The target is the crAss001_48 related protein from Paraburkholderia phosphatilytica.

Target sequence: MMSDYQARVIEEFEELSDRLVKLQAFITSSPVHAALPDDERTRLAAQCAAMTTYAYVLLERIKAFGGLAA

Starting antibody Fv, with heavy (H:) and light (L:) chains each numbered sequentially: VH: EVQLVQSGAEVKKPGSSVKVSCKASGYILQLFLLHWVRQAPGQSLEWIGYIFPNFGVKDYNQKFKNRATLTVDNPTNTAYMELSSLRSEDTAFYYCVNHRRRHGYWGQGTLVTVSS VL: DIQLTQSPSTLSASVGDRVTITCRASESISSSGKYRFTWFQQKPGKAPKLLMYAVDKLGSGVPSRFSGSGSGTEFTLTISSLQPDDFATYYCQQRYYFILSFGQGTKVEVK

Structure prediction before any mutation:
Amino acid sequence: MMSDYQARVIEEFEELSDRLVKLQAFITSSPVHAALPDDERTRLAAQCAAMTTYAYVLLERIKAFGGLAA
Amino acid sequence: EVQLVQSGAEVKKPGSSVKVSCKASGYILQLFLLHWVRQAPGQSLEWIGYIFPNFGVKDYNQKFKNRATLTVDNPTNTAYMELSSLRSEDTAFYYCVNHRRRHGYWGQGTLVTVSS
Amino acid sequence: DIQLTQSPSTLSASVGDRVTITCRASESISSSGKYRFTWFQQKPGKAPKLLMYAVDKLGSGVPSRFSGSGSGTEFTLTISSLQPDDFATYYCQQRYYFILSFGQGTKVEVK
């Protein structure tokens, strides 16, 4: 069975994914984003990249927890 | 708004392959897990596998592991599910699914019919 | 993997009836695993629609006549007063790691 810490890692991955969708929508579609200074738009793109890398690490940990192949 | 739009219905002969497409709008497929699920007419839903394209991570239901291939074309924001060595029991609606905690976005489904 | 078994497979009911659908899991679902337990509604010719998530939370735009409960191996979906729009097939689903498991479905049809 999944331990409590394993469940927390999966929840963290899901919450991170939700935040990524929101950040991506802001970057691609928001007039507020389009009006930001170039430096801030660059930092937001970097934040999106960092969050994507974090999601990858969480996914690899989750795969390691239980041998996910069926 | 998140939308998943799939390719049209296909009729295939046993032994051939099918490749179903799923174009996403409202988010970038590269960044998120995408599942594929099928449903034979009058039957329950069956999970095929997932792909997380950004890192080349994918896994399959053991039943499909040797016949299914999941890919994503990042420039077109389009996912593909290819199923080879088709048989009549593969006749089903095939769905791409972006499923998160409180969000379940499904493509409209693609009917694949396998008949001689 | 968790196998999900729904009962009944088919349910005949009239508008206004209280309807209860049961989903049984092959393994106990921990309190943290409950956040990955979901109910879907599917009407003929359409893809499934998210109805309930995290056992007891309503999906977007879902009427309050729907409710969910359960823990361990037994989960229920209840429709307090069935409406014409509620004749559909209902599926339970559990996501364990990234594997999706579905119940076989419960068809709610007019009596």
């Amino acid at each position: 069975m999944m331990s409590d810490y394993q469940a927390r890692v999966i929840e963290e991955f899901e919450e991170l994914s939700d935040r990524l969708v929101k950040l991506q929508a802001f970057i691609t579609s928001s007039p507020v984003h389009a009006a930001l200074p170039d430096d801030e738009r660059t930092r937001l793109a970097a934040q999106c990249a960092a969050m994507t890398t974090y999601a990858y690490v969480l996914l690899e940990r989750i795969k390691a927890f239980g041998g996910l192949a069926a | 708004e998140v939308q998943l739009v799939q390719s049209g219905a296909e009729v295939k002969k046993p032994g051939s392959s099918v490749k179903v497409s799923c174009k996403a709008s409202g988010y970038i497929l590269q960044l998120f897990l995408l599942h594929w699920v099928r449903q034979a007419p009058g039957q329950s839903l069956e999970w095929i596998g997932y792909i997380f394209p950004n890192f080349g991570v994918k896994d399959y239901n053991q039943k499909f592991k040797n016949r299914a291939t999941l890919t994503v074309d990042n420039p077109t924001n389009t996912a593909y599910m290819e199923l080879s060595s088709l048989r009549s029991e593969d006749t089903a609606f095939y769905y791409c699914v972006n499923h998160r905690r409180r969000h379940g976005y499904w493509g409209q489904g693609t009917l694949v019919t396998v008949s001689s | 993997d968790i196998q999900l078994t729904q009962s009944p497979s088919t349910l005949s009911a009239s508008v206004g009836d209280r309807v209860t659908i049961t989903c049984r899991a092959s393994e106990s679902i921990s309190s943290s695993g409950k956040y990955r337990f979901t109910w879907f509604q599917q009407k003929p010719g359409k893809a499934p629609k998210l109805l309930m998530y995290a056992v007891d939370k309503l999906g977007s735009g879902v009427p309050s006549r729907f409710s969910g409960s359960g823990s361990g191996t037994e989960f229920t979906l209840t429709i307090s007063s069935l409406q014409p729009d509620d004749f559909a097939t209902y599926y339970c689903q559990q996501r364990y790691y990234f594997i999706l498991s579905f119940g076989q479905g419960t068809k709610v049809e007019v009596k």

All structures and binding outcomes described here came from a model, and none was measured.

## Mutant 1: H:I28F, H:R101I and L:Y97L

Upon the replacements H:I28F, H:R101I and L:Y97L, the complex was predicted to form less readily than with the starting design, our first reference. They lay in CDR-H1, CDR-H3 and CDR-L3, respectively. Neither antibody could be placed on the target with confidence, so contacts offered no explanation, and the reference stayed.

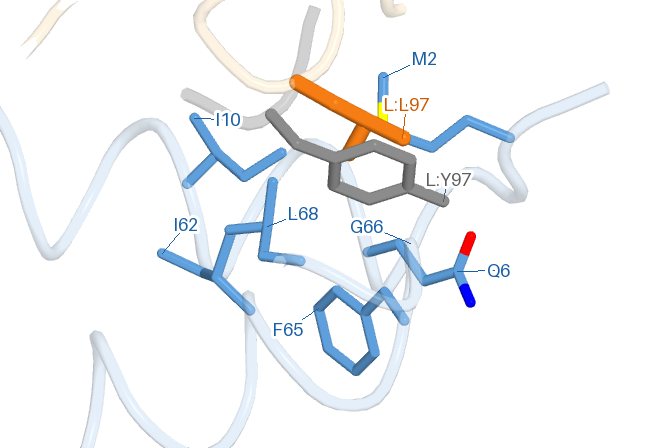
L:Y97L near target M2, I10 and F65, with the old side chain gray, the new one orange and target residues blue. The close-ups each come from a single predicted structure, whose polar contacts are dashed; the text goes by what most predictions agree on, which may be fewer bonds.

## Mutant 2: L:G33L

The L:G33L mutant was expected to bind far more avidly than the reference. The complex now had a well-defined pose, with the new CDR-L1 leucine against target M2. Glycine offers no side chain and leaves a loop flexible, so leucine probably supplied a hydrophobic partner for the methionine and may also have steadied the loop. This became the reference.

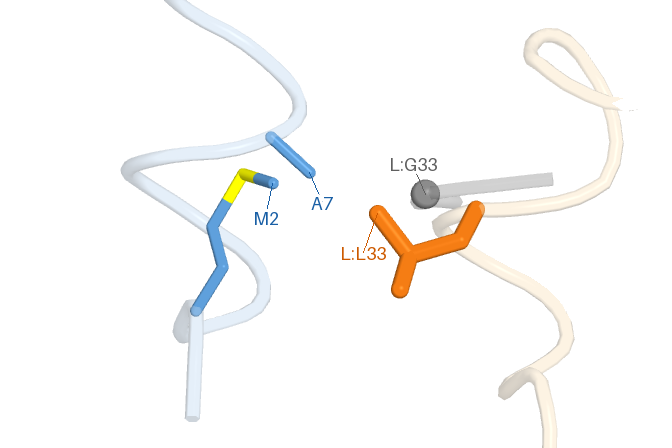
L:G33L with target M2 and A7.

## Mutant 3: L:S32Y and L:R95F

Relative to the reference, L:S32Y with L:R95F seemed to disfavor the modelled complex. L:S32 had rested against target D4 and hydrogen-bonded to it, while L:R95 in CDR-L3 had formed salt bridges with target E11 and E14. With both made aromatic, the pose became uncertain. Crowding near D4 and loss of the positive charge were both plausible causes, and the pair was dropped.

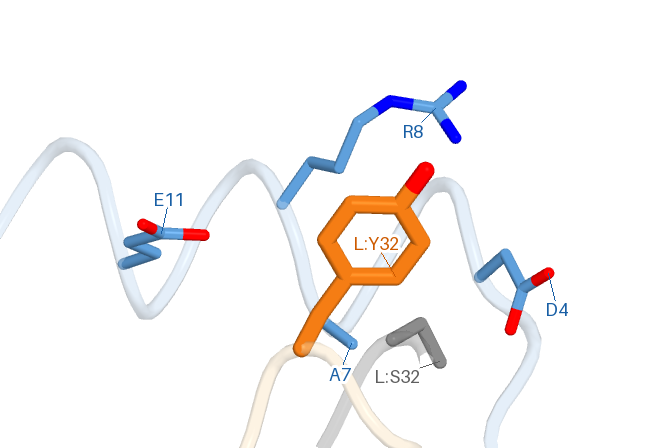
L:S32Y with target D4, A7, R8 and E11.

## Mutant 4: H:I28T

The computed verdict on H:I28T was essentially unchanged binding. The CDR-H1 isoleucine had only grazed target Q24, whereas the threonine hydrogen-bonded to it through the backbone. H:E1 and H:G26 gained hydrogen bonds to target S29 and A25, and H:L31 met target T52, but H:V57 left target L68. These exchanges apparently brought no net benefit, and isoleucine stayed.

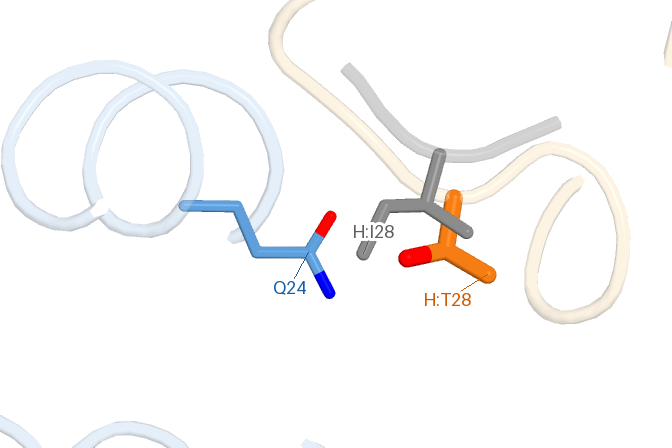
H:I28T beside target Q24.

## Mutant 5: L:S32R

Were L:S32R adopted, the model indicated, the target would be held more weakly. Arginine might have seemed a natural partner for target D4, yet the serine's hydrogen bond and packing gave way to an unresolved pose. Taken with the earlier tyrosine, this suggested little room for a large side chain here. Serine was retained.

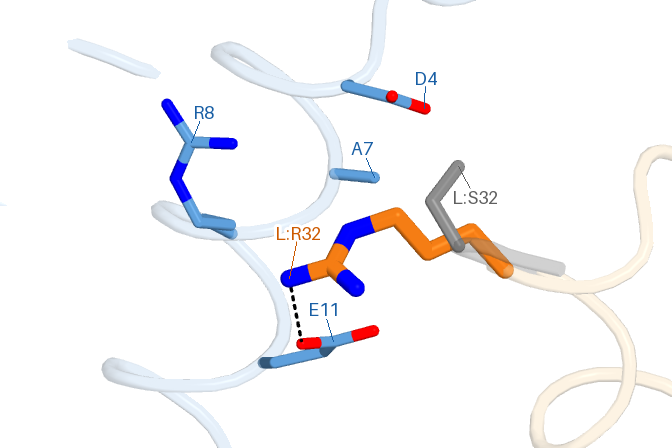
L:S32R with target D4, A7, R8 and E11.

## Mutant 6: H:F55W, H:H103S and L:F98Y

Upon introducing H:F55W, H:H103S and L:F98Y, the modelled complex formed less readily. The CDR-H2 tryptophan kept the phenylalanine's contacts with target Y56, L59 and E60, and the CDR-H3 serine kept the histidine's hydrogen bond to target D18. L:F98, however, had nestled among target I10, I62 and L68, and tyrosine retained only L68.

Elsewhere, H:R102 gained a salt bridge to target E15, L:R36 lost its bridge to E11, and H:V57 and L:S32 lost packing. A hydroxyl in a hydrophobic patch was my suspect, though it was never tested alone. None of the replacements was kept.

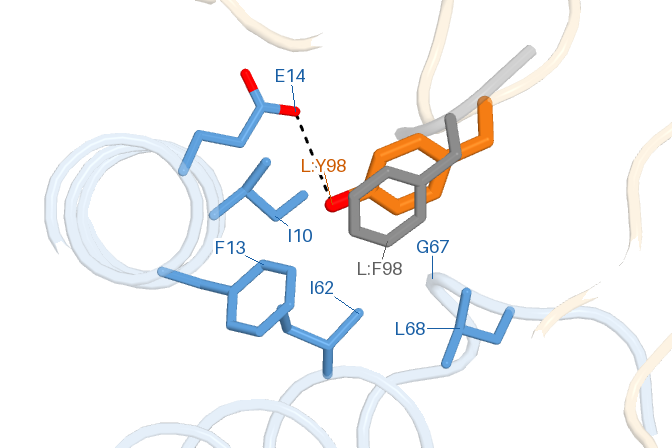
L:F98Y among target I10, F13, I62 and L68.

## Mutant 7: H:F32D

The H:F32D mutant was predicted to bind about as well as the reference. The CDR-H1 phenylalanine had covered target S17 and V21; aspartate touched only V21, and the pose shifted. H:L31 and H:N54 picked up target Q24, and H:F55 reached F13, while H:F52 lost target L59 and H:V57 lost L68 and A69. The rearrangement may have compensated for the missing ring. The reference stood.

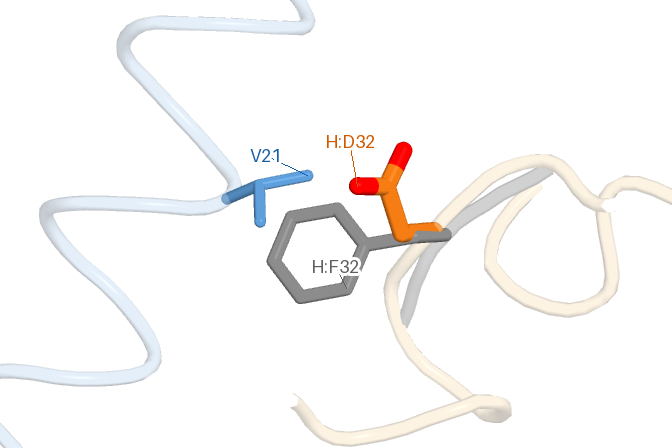
H:F32D beside target V21, with the old binder laid onto the new pose.

## Mutant 8: H:R101H and L:Y97L

Against the reference, H:R101H with L:Y97L appeared to disfavor complex formation in the model. H:R101 had formed salt bridges with target E11 and E15, whereas the shorter, largely neutral histidine made only a backbone hydrogen bond to E14. L:Y97 had spanned target M2, I10, F65 and G67, and leucine lost I10 and F65. L:R36 and L:R95 also let go of E11. With both charge pairing and packing diminished, neither replacement could be singled out, and both were discarded.

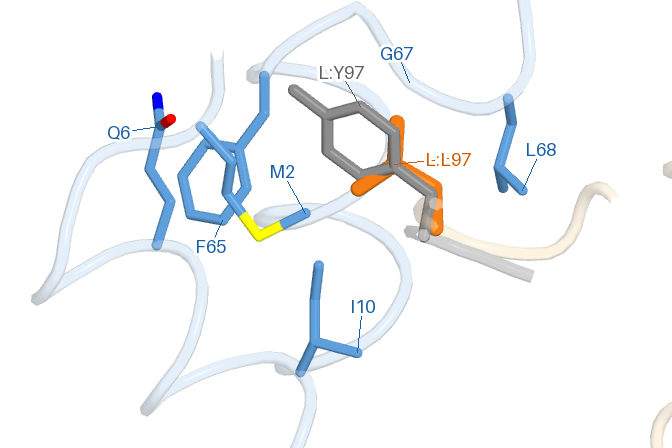
L:Y97L with target M2, Q6, I10, F65 and G67.

## Mutant 9: H:G26I

For H:G26I, the predicted verdict was improved binding. The CDR-H1 glycine had lain at the fringe of target V21 and A25, and isoleucine merely brushed V21. Meanwhile H:V57 lost target A69, and L:R95 lost its salt bridge to E11. The contacts did not explain the gain, although a branched residue might have restrained the loop. This mutant became the reference.

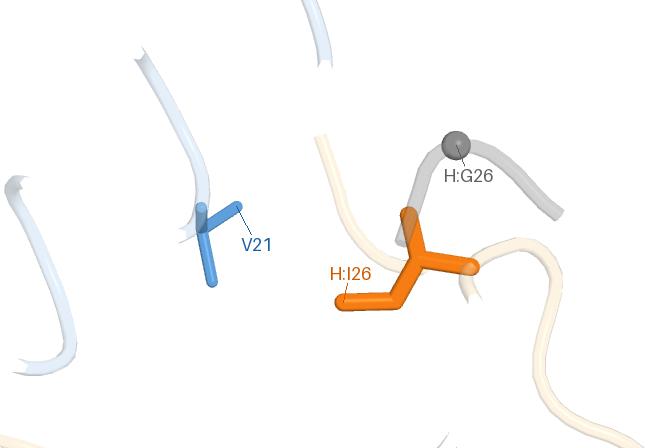
H:G26I beside target V21.

## Mutant 10: L:S30N

Should L:S30N be adopted, the prediction ran, the target would be held about equally tightly. The CDR-L1 serine had no persistent contact, and asparagine only just reached target M2, while H:V57 recovered A69. Such glancing contacts were apparently worth little, and the reference was unchanged.

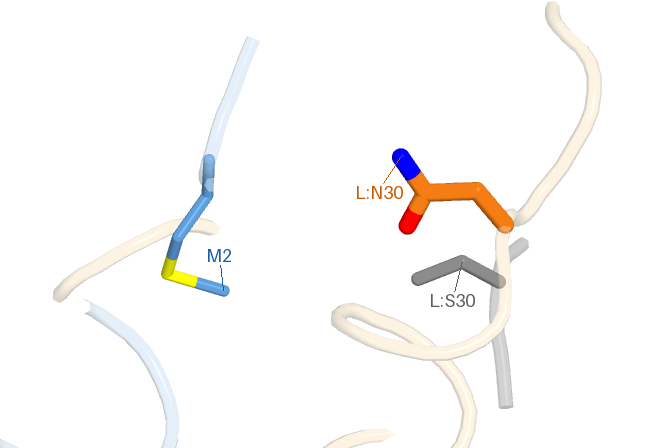
L:S30N near target M2.

## Mutant 11: L:S30N and L:S32A

Upon combining L:S30N with L:S32A, the complex was computed to form more readily. Alanine gave up the serine hydroxyl but hydrogen-bonded to target D4 through its backbone and settled against M2 and S3. L:N30 now bonded to the backbone of M2, L:S31 bonded to D4, and H:R101 packed against target E11.

Since L:S30N alone had been neutral, alanine appeared to make the difference, at least alongside asparagine. Unlike tyrosine or arginine, its small side chain probably let the loop lie close to the target's N terminus. Both replacements entered the reference.

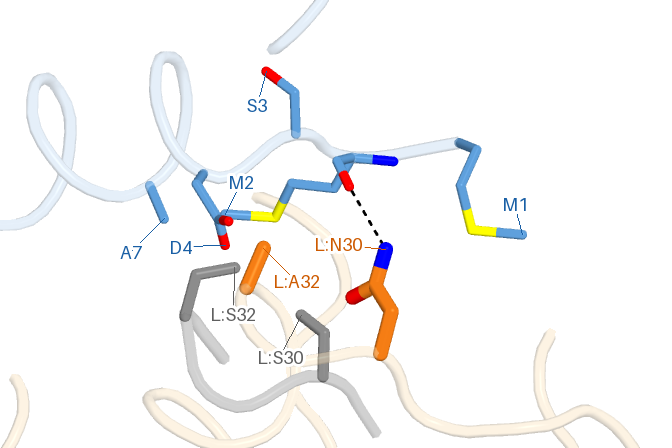
L:S32A and L:S30N with target M1, M2, S3 and D4.

## Mutant 12: H:F55Y, H:K58T and L:I99R

The mutant carrying H:F55Y, H:K58T and L:I99R was expected to bind more avidly than the reference. H:F55 had rested on target Y56 and L59. Tyrosine kept these, extended to E60, K63 and L68, and hydrogen-bonded to E60, as suits an aromatic patch with a charged rim. H:T58 skimmed target A69 just as the lysine had, and neither residue at L:99 made a lasting contact. Tyrosine was the likeliest contributor, but it was not isolated, and all three were carried forward.

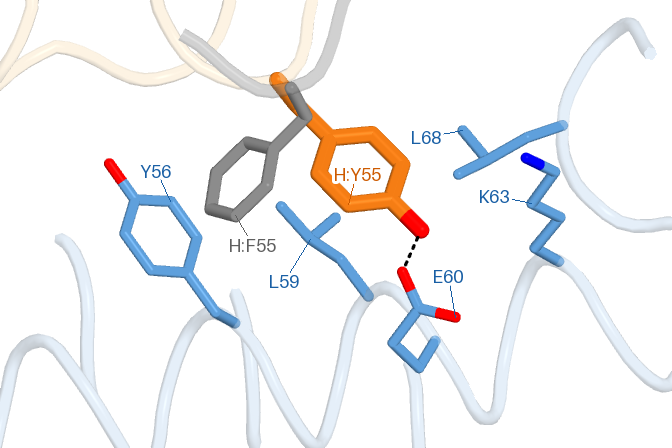
H:F55Y with target Y56, L59, E60, K63 and L68.

## Mutant 13: H:L29S

Relative to the reference, H:L29S seemed to strongly disfavor the predicted complex. Neither leucine nor serine steadily touched the target. Yet H:Y55, H:V57 and H:R101 lost packing on target K63, A69 and E11, respectively, despite new contacts from L:N30 to D4 and L:F98 to F13. I inferred an indirect effect, since this CDR-H1 position commonly anchors the loop in the domain's core. Leucine stayed.

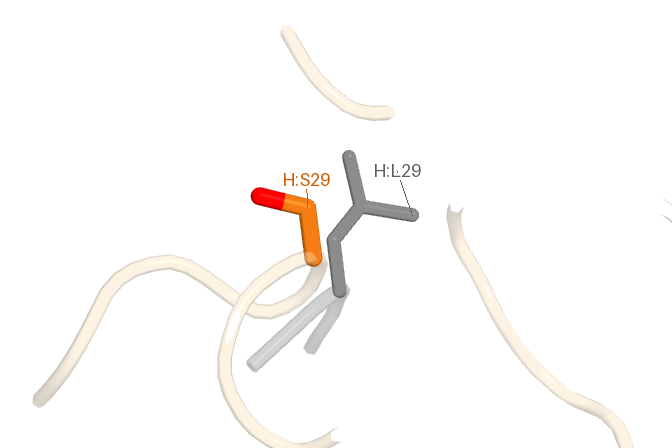
H:L29S, with no target residue close enough to be drawn.

## Mutant 14: H:H103S

The model's verdict on H:H103S was about the same binding. Histidine had by now only slight contact with target D18, and serine made a hydrogen bond to it. H:I28, H:L31 and H:R100 gained packing on target V21, L20 and E14, but H:Q30 left Q24 and H:R101 lost its salt bridge to E15. Gains and losses apparently cancelled, and histidine was retained.

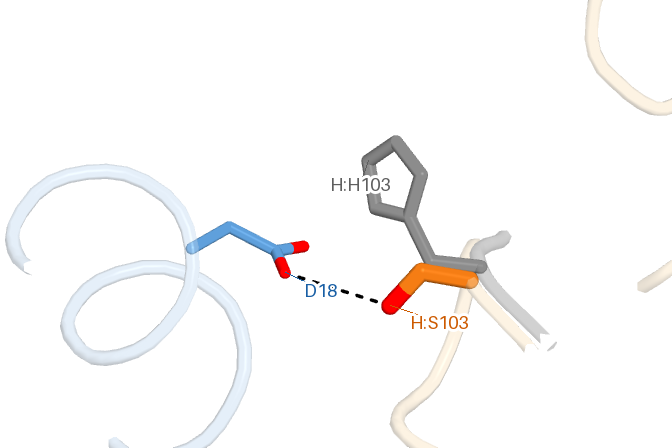
H:H103S beside target D18.

## Mutant 15: H:L31G and H:Y50S

Were H:L31G and H:Y50S adopted, the target was predicted to be held far more weakly. Glycine, like leucine, scarcely reached target S17, and serine lost the CDR-H2 tyrosine's light contact with target G67, L68 and A69. Their neighbors suffered more: H:Q30 left target Q24, and H:N54 and H:Y55 lost hydrogen bonds to Y56 and E60, although L:F98 gained F13. One or both large side chains probably supported the heavy-chain loops. The pair was rejected.

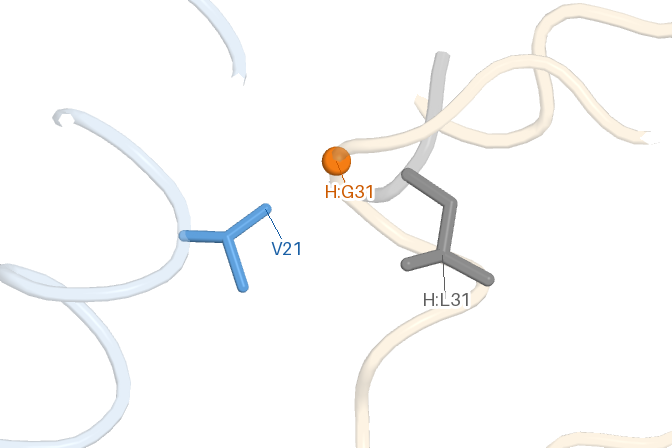
H:L31G near target V21.

## The resulting design

Mutant 12 was the best overall, carrying H:G26I, H:F55Y, H:K58T, L:S30N, L:S32A, L:G33L and L:I99R. It had a confidently modelled interface and was predicted to bind far better than the start.

Final sequence: VH: EVQLVQSGAEVKKPGSSVKVSCKASIYILQLFLLHWVRQAPGQSLEWIGYIFPNYGVTDYNQKFKNRATLTVDNPTNTAYMELSSLRSEDTAFYYCVNHRRRHGYWGQGTLVTVSS VL: DIQLTQSPSTLSASVGDRVTITCRASESINSALKYRFTWFQQKPGKAPKLLMYAVDKLGSGVPSRFSGSGSGTEFTLTISSLQPDDFATYYCQQRYYFRLSFGQGTKVEVK

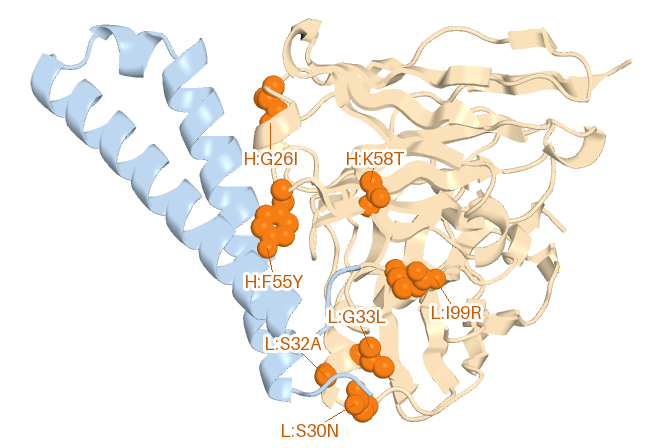
The whole final complex, with the target pale blue, the binder pale orange and side chains that differ from the start as orange spheres.

## What the predictions favored

At the target's N terminus, the predictions favored a close-fitting CDR-L1: hydrophobic leucine at L:33 against M1 and M2, small alanine at L:32, and hydrogen bonds from L:N30 and L:S31 to the M2 backbone and D4. Along the acidic helix face of E11, E14, E15 and D18, the preferred design presented arginines at L:36, L:95, H:100, H:101 and H:102.

The target's hydrophobic surface was met by aromatics: L:Y97 on M2, I10 and F65, L:F98 on I10, I62 and L68, and H:F52 on F13, L59 and L68. Beside them, H:N54 bonded to Y56, and H:Y55 combined packing with a hydrogen bond to E60. Isoleucine was favored over glycine at H:26, near V21.

The predictions argued against bulk at L:32 and against serine in place of H:L29. Less certainly, because the replacements came in combination, they discouraged removing the charge at L:95 or H:101, shrinking L:Y97, adding a hydroxyl to L:F98, and truncating H:L31 and H:Y50. Residues that hardly touched the target could still matter greatly, probably by holding the binding loops in shape.